Scientist: A loop glutamate, surrounded by residues from both antibody chains, marks this site on a DUF5659 domain-containing protein from Bacillus. The binder is an Fv, numbered sequentially along each chain.

The target is: MKYKDIYAKWLATELIKRGHELEKVVPNPERSKFYIFVFVNTEALIEDLVEITKAKHSLQKLVI

The starting design is: VH: QVQLVQSGAEVKKPGASVKVSCKAFGYTFLNYSIHWVRQAPGQGLEWVGWIIPREDIKRYAQKFQGRVTMTRDTSISTAYMELSRLRSDDTAVYYCARALLQASKILDSWGQGTMVTVSS VL: DIQMTQSPSSVSASVGDRVTIACQASQYIDNRLNWYQQRPGKAPQLLIYKATNLQSGVPSRFSGSGSGTDFTLTINSLQPEDFATYYCQQSSKDPATFGGGTKLEIK

A model of the two together, with the target as the first chain:
Amino acid sequence: MKYKDIYAKWLATELIKRGHELEKVVPNPERSKFYIFVFVNTEALIEDLVEITKAKHSLQKLVI
Amino acid sequence: QVQLVQSGAEVKKPGASVKVSCKAFGYTFLNYSIHWVRQAPGQGLEWVGWIIPREDIKRYAQKFQGRVTMTRDTSISTAYMELSRLRSDDTAVYYCARALLQASKILDSWGQGTMVTVSS
Amino acid sequence: DIQMTQSPSSVSASVGDRVTIACQASQYIDNRLNWYQQRPGKAPQLLIYKATNLQSGVPSRFSGSGSGTDFTLTINSLQPEDFATYYCQQSSKDPATFGGGTKLEIK
């Protein structure tokens, strides 16, 4: 896929800080107050998404 | 009509800071990103960064990282760029320009520019 | 960063002439190339976006072509008001980068 859709603002913000390329921002058709952050899909982006997701999941398990 | 109106010219000494404003008229401010582009006298155009006003998300060119801050006040449809630790090679006209969020980096309307002069 | 190289740096032409300005990107940018006109003492104005699309209100004597790395702005039947500097700009990747400009002088 040429692009990757990111629905969470906090995640989009983190990906921008890591240097990932934001292609465009579009309204979410199913959630009128929210936007979709469309990033260029690269191997580095997917690697960061996996890393960030694992860190969040591990943190949630520690709190419970 | 679409218009971006910038604050007036500034004369600064090296080491000072400058804050330029860009007030938007005639369009939905939150549907567009604001980009800042500068032009040294007799030179070409250089991108400084962008801000997405609705989300307060921003990105700066690497050479300005640590010296530039972009902010906005959505209640008055105004974007700001602050550049600190000014030096003589920061002398330039600073432009704000808008890009539709769905059409990122296409700068379809520009402010009139703000001359910033840095001299001792 | 993607470097944008414009040529020529300046050109003199007469009213009614056809002028062609070239822009080359240092890497593939698909059609993500925009053209701006800057008249003396004024802000730039968007002429063409995505290589070939004419911005609303721009005269049809302006046209753009190219894709990939090589792009061209053409002005047919040059008018006195076309005296300006022209910049290309890639919109593919941050930082958005501009060509060095082409100054068009009308004799």

Colleague: That glutamate is Glu21. I call binder residues heavy or light, and all others belong to the target. Every structure and outcome here is computed, with no experimental test behind it.

Scientist: Is light p.Arg32Lys, in CDR-L1, an upgrade?

Colleague: No, more of a predicted sidegrade, so the start remains the incumbent. Lysine keeps the salt bridge with Glu23, shedding both a hydrogen bond to Tyr3 and a like-charge approach to Lys2. Those changes may cancel.

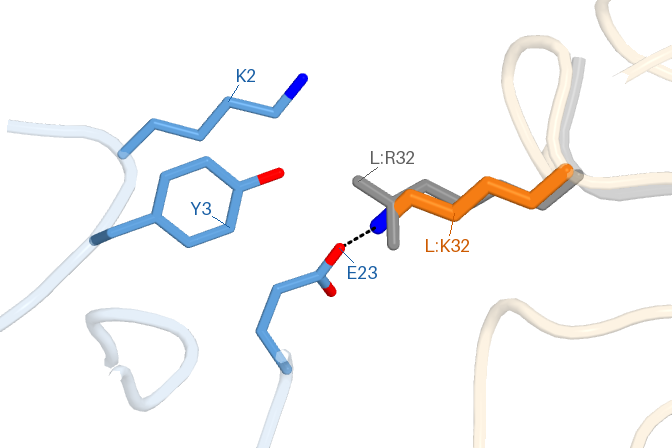
Light p.Arg32Lys is shown with the old side chain gray, the new one orange, and target Lys2, Tyr3 and Glu23 blue. The close-ups each come from a single predicted structure, whose polar contacts are dashed; the text counts only contacts that most of the models share.

Scientist: Choose one label for heavy p.Leu101Val, in CDR-H3: beneficial, detrimental, or neutral.

Colleague: Strongly detrimental, as modelled. Leucine forms a backbone-to-backbone hydrogen bond with Val25 and rests against Val25 and Tyr35. With valine, no reliable complex emerges. Its shorter, beta-branched side chain may fit this strand poorly.

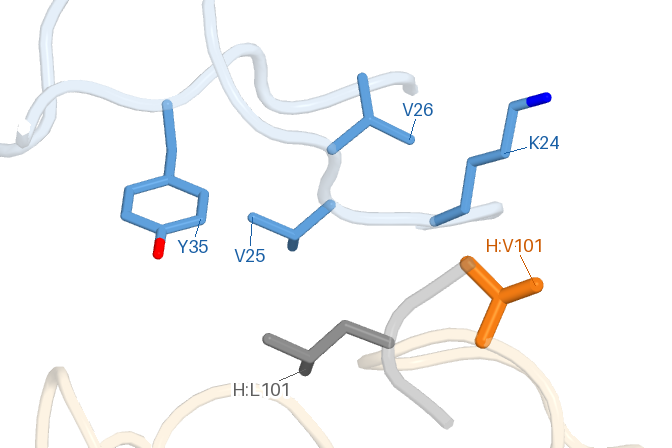
Heavy p.Leu101Val is shown with target Lys24, Val25, Val26 and Tyr35.

Scientist: Does heavy p.Lys105Ser, also in CDR-H3, leave binding intact?

Colleague: No, it severely impairs predicted binding. Lysine makes a salt bridge with Glu21 and a hydrogen bond to the Leu22 backbone. Serine lacks that charge and reach, which may be why the variant cannot be placed reliably.

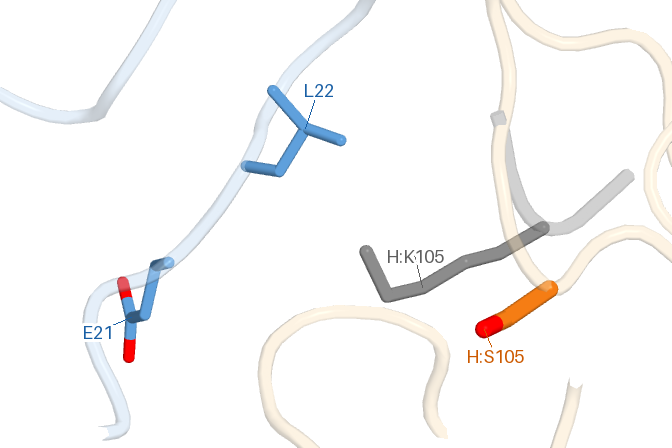
Heavy p.Lys105Ser is shown with target Glu21 and Leu22.

Scientist: Rate light p.Lys93His, in CDR-L3, as positive, negative, or null for affinity.

Colleague: Negative, most likely, with a large predicted drop. Lysine lies against Glu21, while histidine leaves the binding mode uncertain. A flexible cation probably suits this acidic neighbour better than a mostly neutral ring.

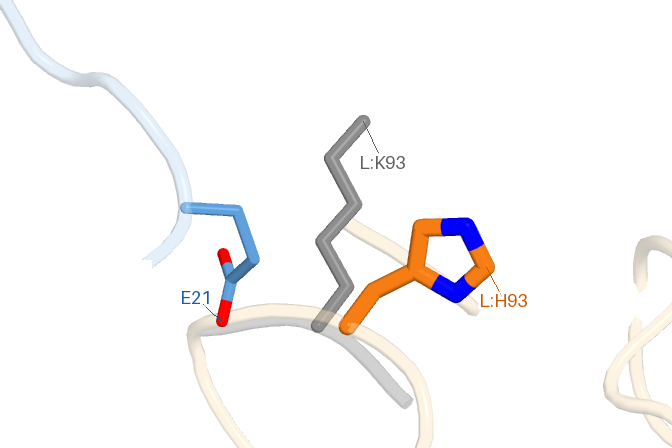
Light p.Lys93His is overlaid on the earlier design's pose beside target Glu21.

Scientist: Does heavy p.Ser104Ile, in CDR-H3, compromise recognition of the target?

Colleague: No, predicted recognition improves, making this the incumbent. Serine only grazes Leu22, Glu23 and Lys24, whereas isoleucine settles against Leu22. That hydrophobic contact seems to outweigh losing heavy Ile57's packing with Lys9 and heavy Arg59's hydrogen bond to the Gly19 backbone.

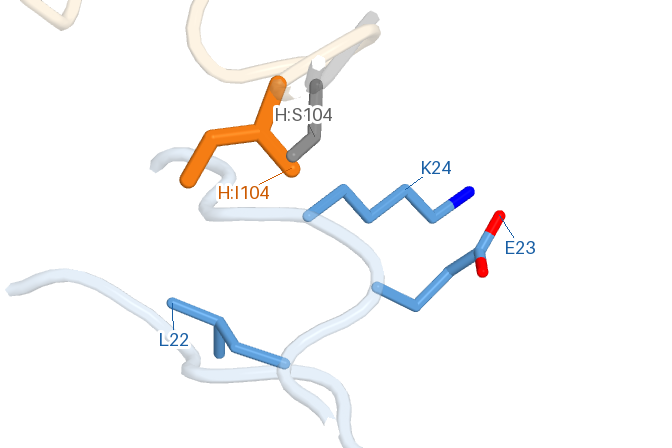
Heavy p.Ser104Ile is shown with target Leu22, Glu23 and Lys24.

Scientist: On that background, is heavy p.Leu101Glu an upgrade?

Colleague: No, a major predicted downgrade. Leucine's backbone bond and packing with Val25 give way to an uncertain pose. Putting a charge against that nonpolar side chain is probably costly.

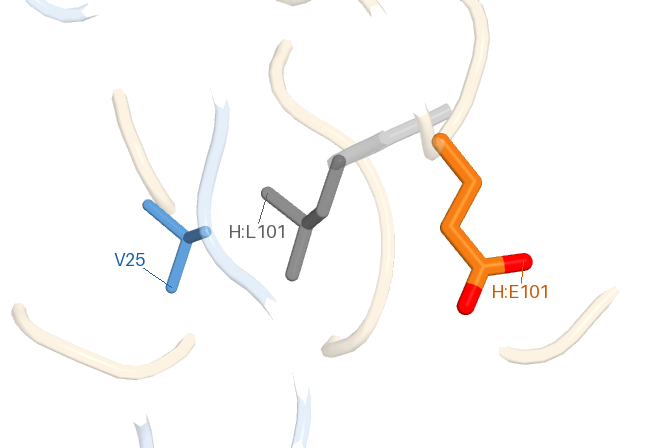
Heavy p.Leu101Glu is shown with target Val25.

Scientist: Is light p.Lys93Arg beneficial, detrimental, or neutral?

Colleague: Neutral in the predictions, so lysine stays. Arginine leans on Glu21 just as lysine does. Together with the histidine round, this suggests a preference for a long, positive side chain.

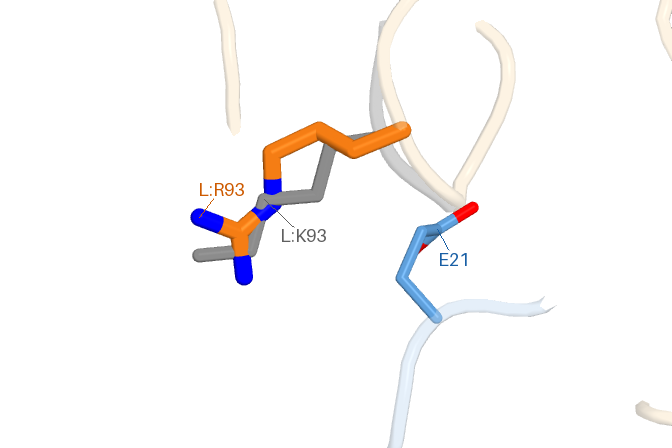
Light p.Lys93Arg is shown with target Glu21.

Scientist: Does heavy p.Ile57Pro, in CDR-H2, leave binding intact?

Colleague: No, it impairs modelled binding. The incumbent's isoleucine nestles against Ile16 and Phe37, but proline merely brushes Thr13 and Ile16. Its compact ring seems unable to cover this hydrophobic patch.

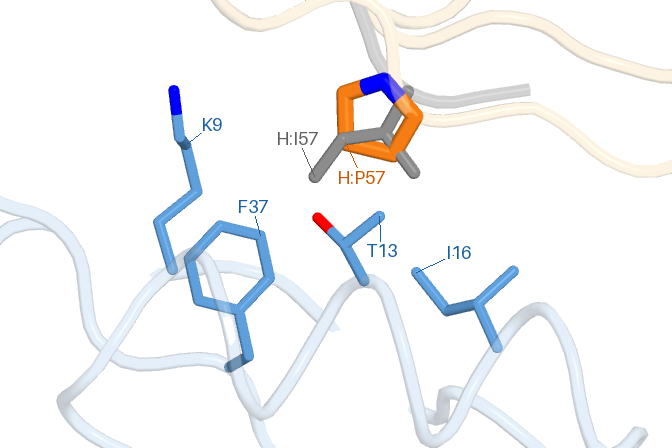
Heavy p.Ile57Pro is shown with target Lys9, Thr13, Ile16 and Phe37.

Scientist: Rate heavy p.Leu101Gln as positive, negative, or null for affinity.

Colleague: Strongly negative, by prediction. Yet glutamine keeps both the backbone bond and the packing with Val25. Elsewhere, heavy Arg54 shifts its hydrogen bond from the Lys33 backbone to Tyr35, and heavy Arg59 regains the Gly19 backbone. These contacts don't explain the drop, though the substitutions together suggest that leucine's shape and nonpolar character both matter.

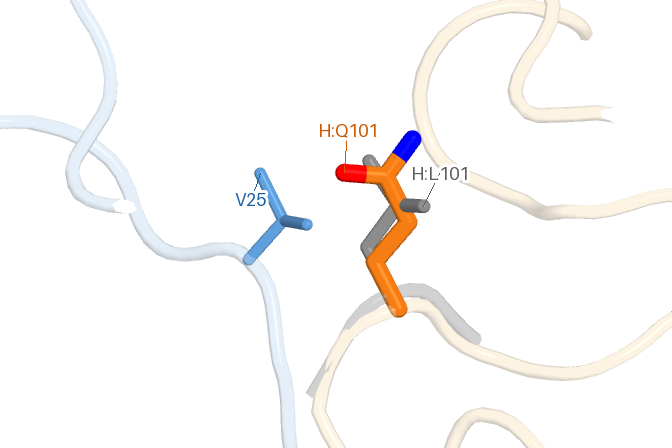
Heavy p.Leu101Gln is shown with target Val25.

Scientist: Does heavy p.Arg59Ser, in CDR-H2, compromise recognition?

Colleague: Yes, predicted recognition is badly compromised. Arginine hydrogen-bonds to the Ile16 and His20 backbones, lies across Ile16 and Gly19, and forms a salt bridge with Glu21. Small, neutral serine presumably cannot replace that network, and it yields no dependable pose.

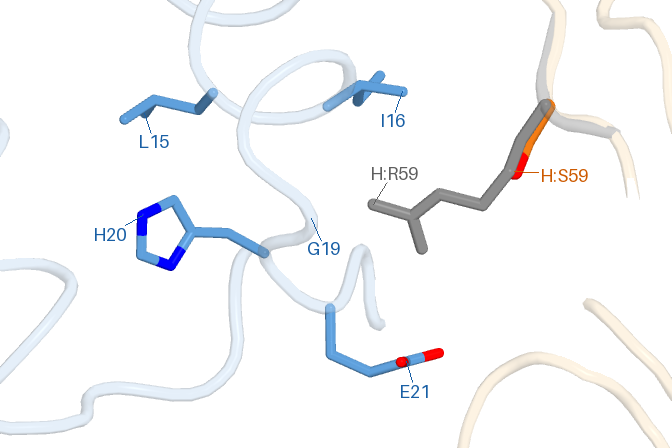
Heavy p.Arg59Ser is overlaid on the earlier design's pose near target Ile16, Gly19, His20 and Glu21.

Scientist: Is heavy p.Arg54Val, in the same loop, an upgrade?

Colleague: Yes, a predicted upgrade, and it joins the incumbent. Valine gives up the hydrogen bond to the Lys33 backbone but stays against Tyr35. Heavy Glu55 now also meets Tyr35, and heavy Ile57 returns to Lys9. A compact side chain may let its neighbours seat better.

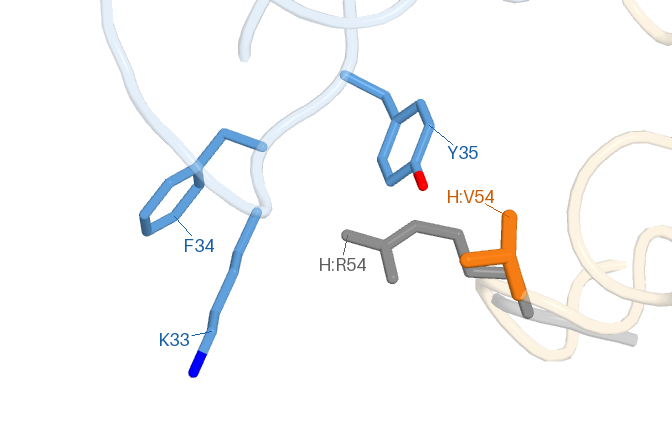
Heavy p.Arg54Val is shown with target Lys33, Phe34 and Tyr35.

Scientist: Choose a label for heavy p.Ile104Lys: beneficial, detrimental, or neutral.

Colleague: Detrimental, as computed. Lysine leaves Leu22 for Glu21 and Glu23, forming a salt bridge with the latter. Meanwhile heavy Trp50 loses Ile16, heavy Lys105 loses its bond to the Leu22 backbone, and light Lys93 loses Glu21. The new charge pair apparently cannot repay that disruption.

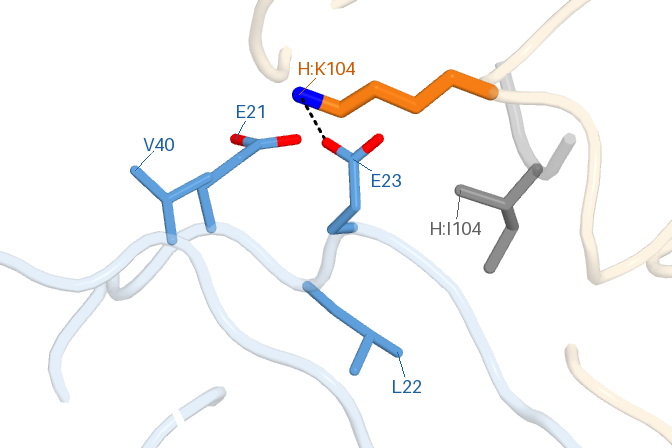
Heavy p.Ile104Lys is shown with target Glu21, Leu22, Glu23 and Val40.

Scientist: Does heavy p.Ser33Ile, in CDR-H1, leave binding intact?

Colleague: Yes, and it improves predicted binding, so it is carried forward. Neither residue touches the target consistently, but heavy Ile104 gains packing against Glu23. The effect may be indirect, perhaps through support of CDR-H3.

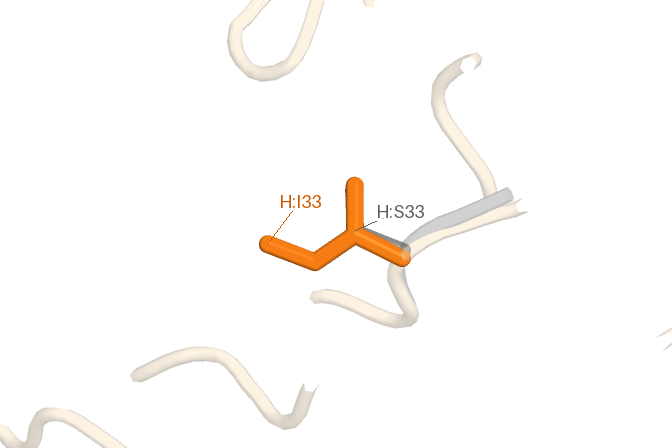
Heavy p.Ser33Ile is shown with no target residue near enough to draw.

Scientist: Is heavy p.Ile104Pro positive, negative, or null for affinity?

Colleague: Null, most likely, on these predictions, so isoleucine stays. Packing moves from Leu22 and Glu23 to Glu23 and Lys24. Given the serine and lysine results, nonpolar character may matter more here than exact shape.

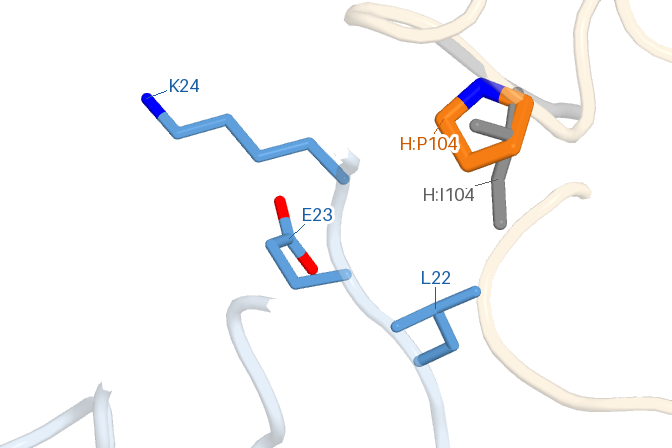
Heavy p.Ile104Pro is shown with target Leu22, Glu23 and Lys24.

Scientist: Does heavy p.Trp50Ile, in CDR-H2, compromise recognition?

Colleague: Yes, modelled recognition suffers greatly. Tryptophan spans Ile16 and Leu22, while isoleucine makes no lasting contact, and heavy Arg59 loses its bond to the His20 backbone. Hydrophobicity seems insufficient without the broad ring's reach.

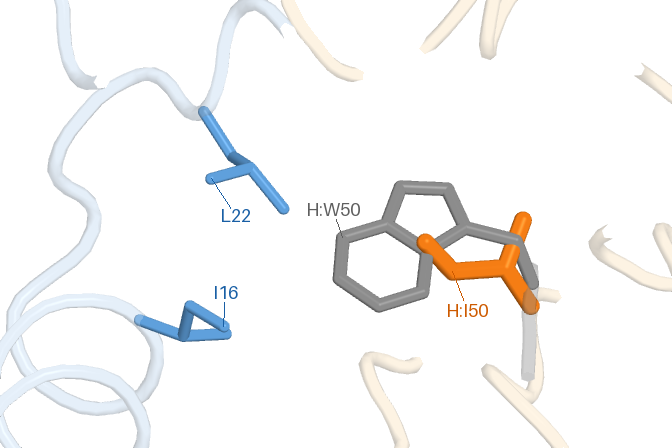
Heavy p.Trp50Ile is shown with target Ile16 and Leu22.

Scientist: Is heavy p.Ile52Ala, further along that loop, an upgrade?

Colleague: No, a predicted downgrade. Isoleucine only skims Leu22 and Val25, but alanine holds no contact, and heavy Trp50 comes away from Ile16. The larger side chain may brace that tryptophan.

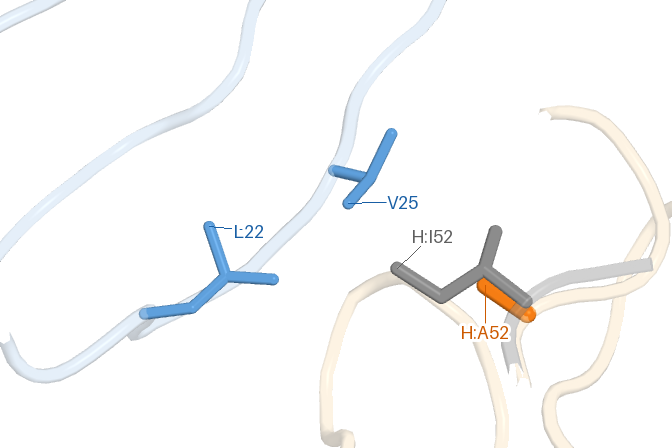
Heavy p.Ile52Ala is shown with target Leu22 and Val25.

Scientist: Label light p.Asp94Asn, in CDR-L3: beneficial, detrimental, or neutral.

Colleague: Detrimental in the predictions, so aspartate stays. Asparagine keeps the backbone hydrogen bond to Glu21, removes the like-charge pairing, and adds hydrogen bonding and packing there. Those local changes don't explain the result, although heavy Arg59 losing its bond to the Ile16 backbone may contribute.

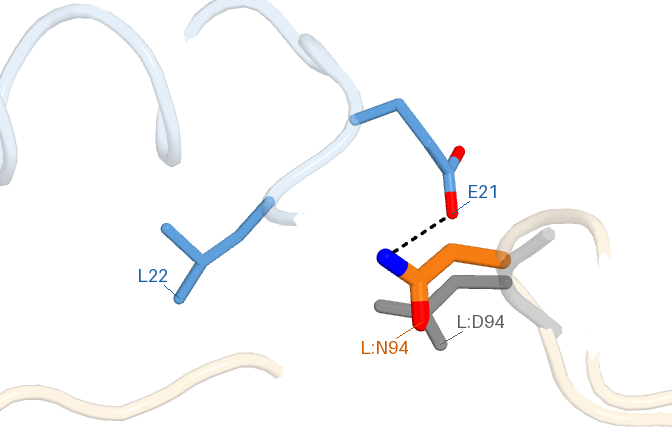
Light p.Asp94Asn is shown with target Glu21 and Leu22.

Scientist: Which design comes out best overall?

Colleague: The one carrying heavy p.Ser33Ile/p.Arg54Val/p.Ser104Ile. It ranks far above the start, with a confidently predicted interface.

Its sequence is: VH: QVQLVQSGAEVKKPGASVKVSCKAFGYTFLNYIIHWVRQAPGQGLEWVGWIIPVEDIKRYAQKFQGRVTMTRDTSISTAYMELSRLRSDDTAVYYCARALLQAIKILDSWGQGTMVTVSS VL: DIQMTQSPSSVSASVGDRVTIACQASQYIDNRLNWYQQRPGKAPQLLIYKATNLQSGVPSRFSGSGSGTDFTLTINSLQPEDFATYYCQQSSKDPATFGGGTKLEIK

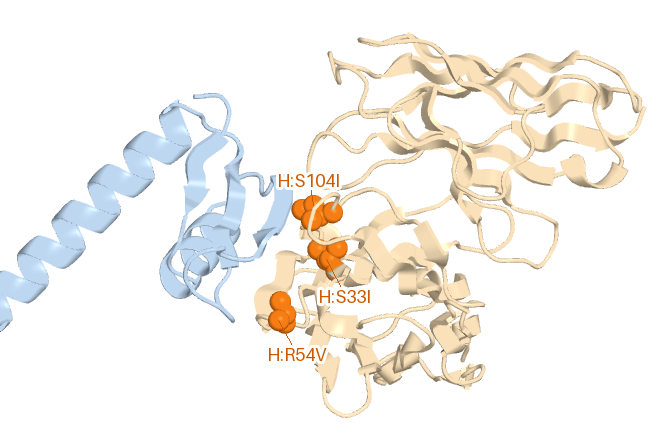
The final complex is shown with the target pale blue, the binder pale orange, and side chains differing from the start as orange spheres.

Scientist: What does this target want from a binder?

Colleague: Around Glu21, the predictions favor long, positive side chains: heavy Arg59, heavy Lys105, and lysine or arginine at light 93. Either cation also serves at light 32, opposite Glu23. On the hydrophobic surface, they favor heavy Trp50 across Ile16 and Leu22, heavy Ile57 against Phe37, and heavy Leu101 paired with Val25. They also prefer compact valine at heavy 54 beside Tyr35, isoleucine or proline at heavy 104, and isoleucines at heavy 33 and 52, probably as support.

They argue against shortening the cations near Glu21, trimming the hydrophobic residues at heavy 50, 52 and 57, or making heavy 101 shorter or polar. Nor do they reward lysine at heavy 104 or asparagine at light 94, where an attractive new polar contact comes with losses among the neighbours.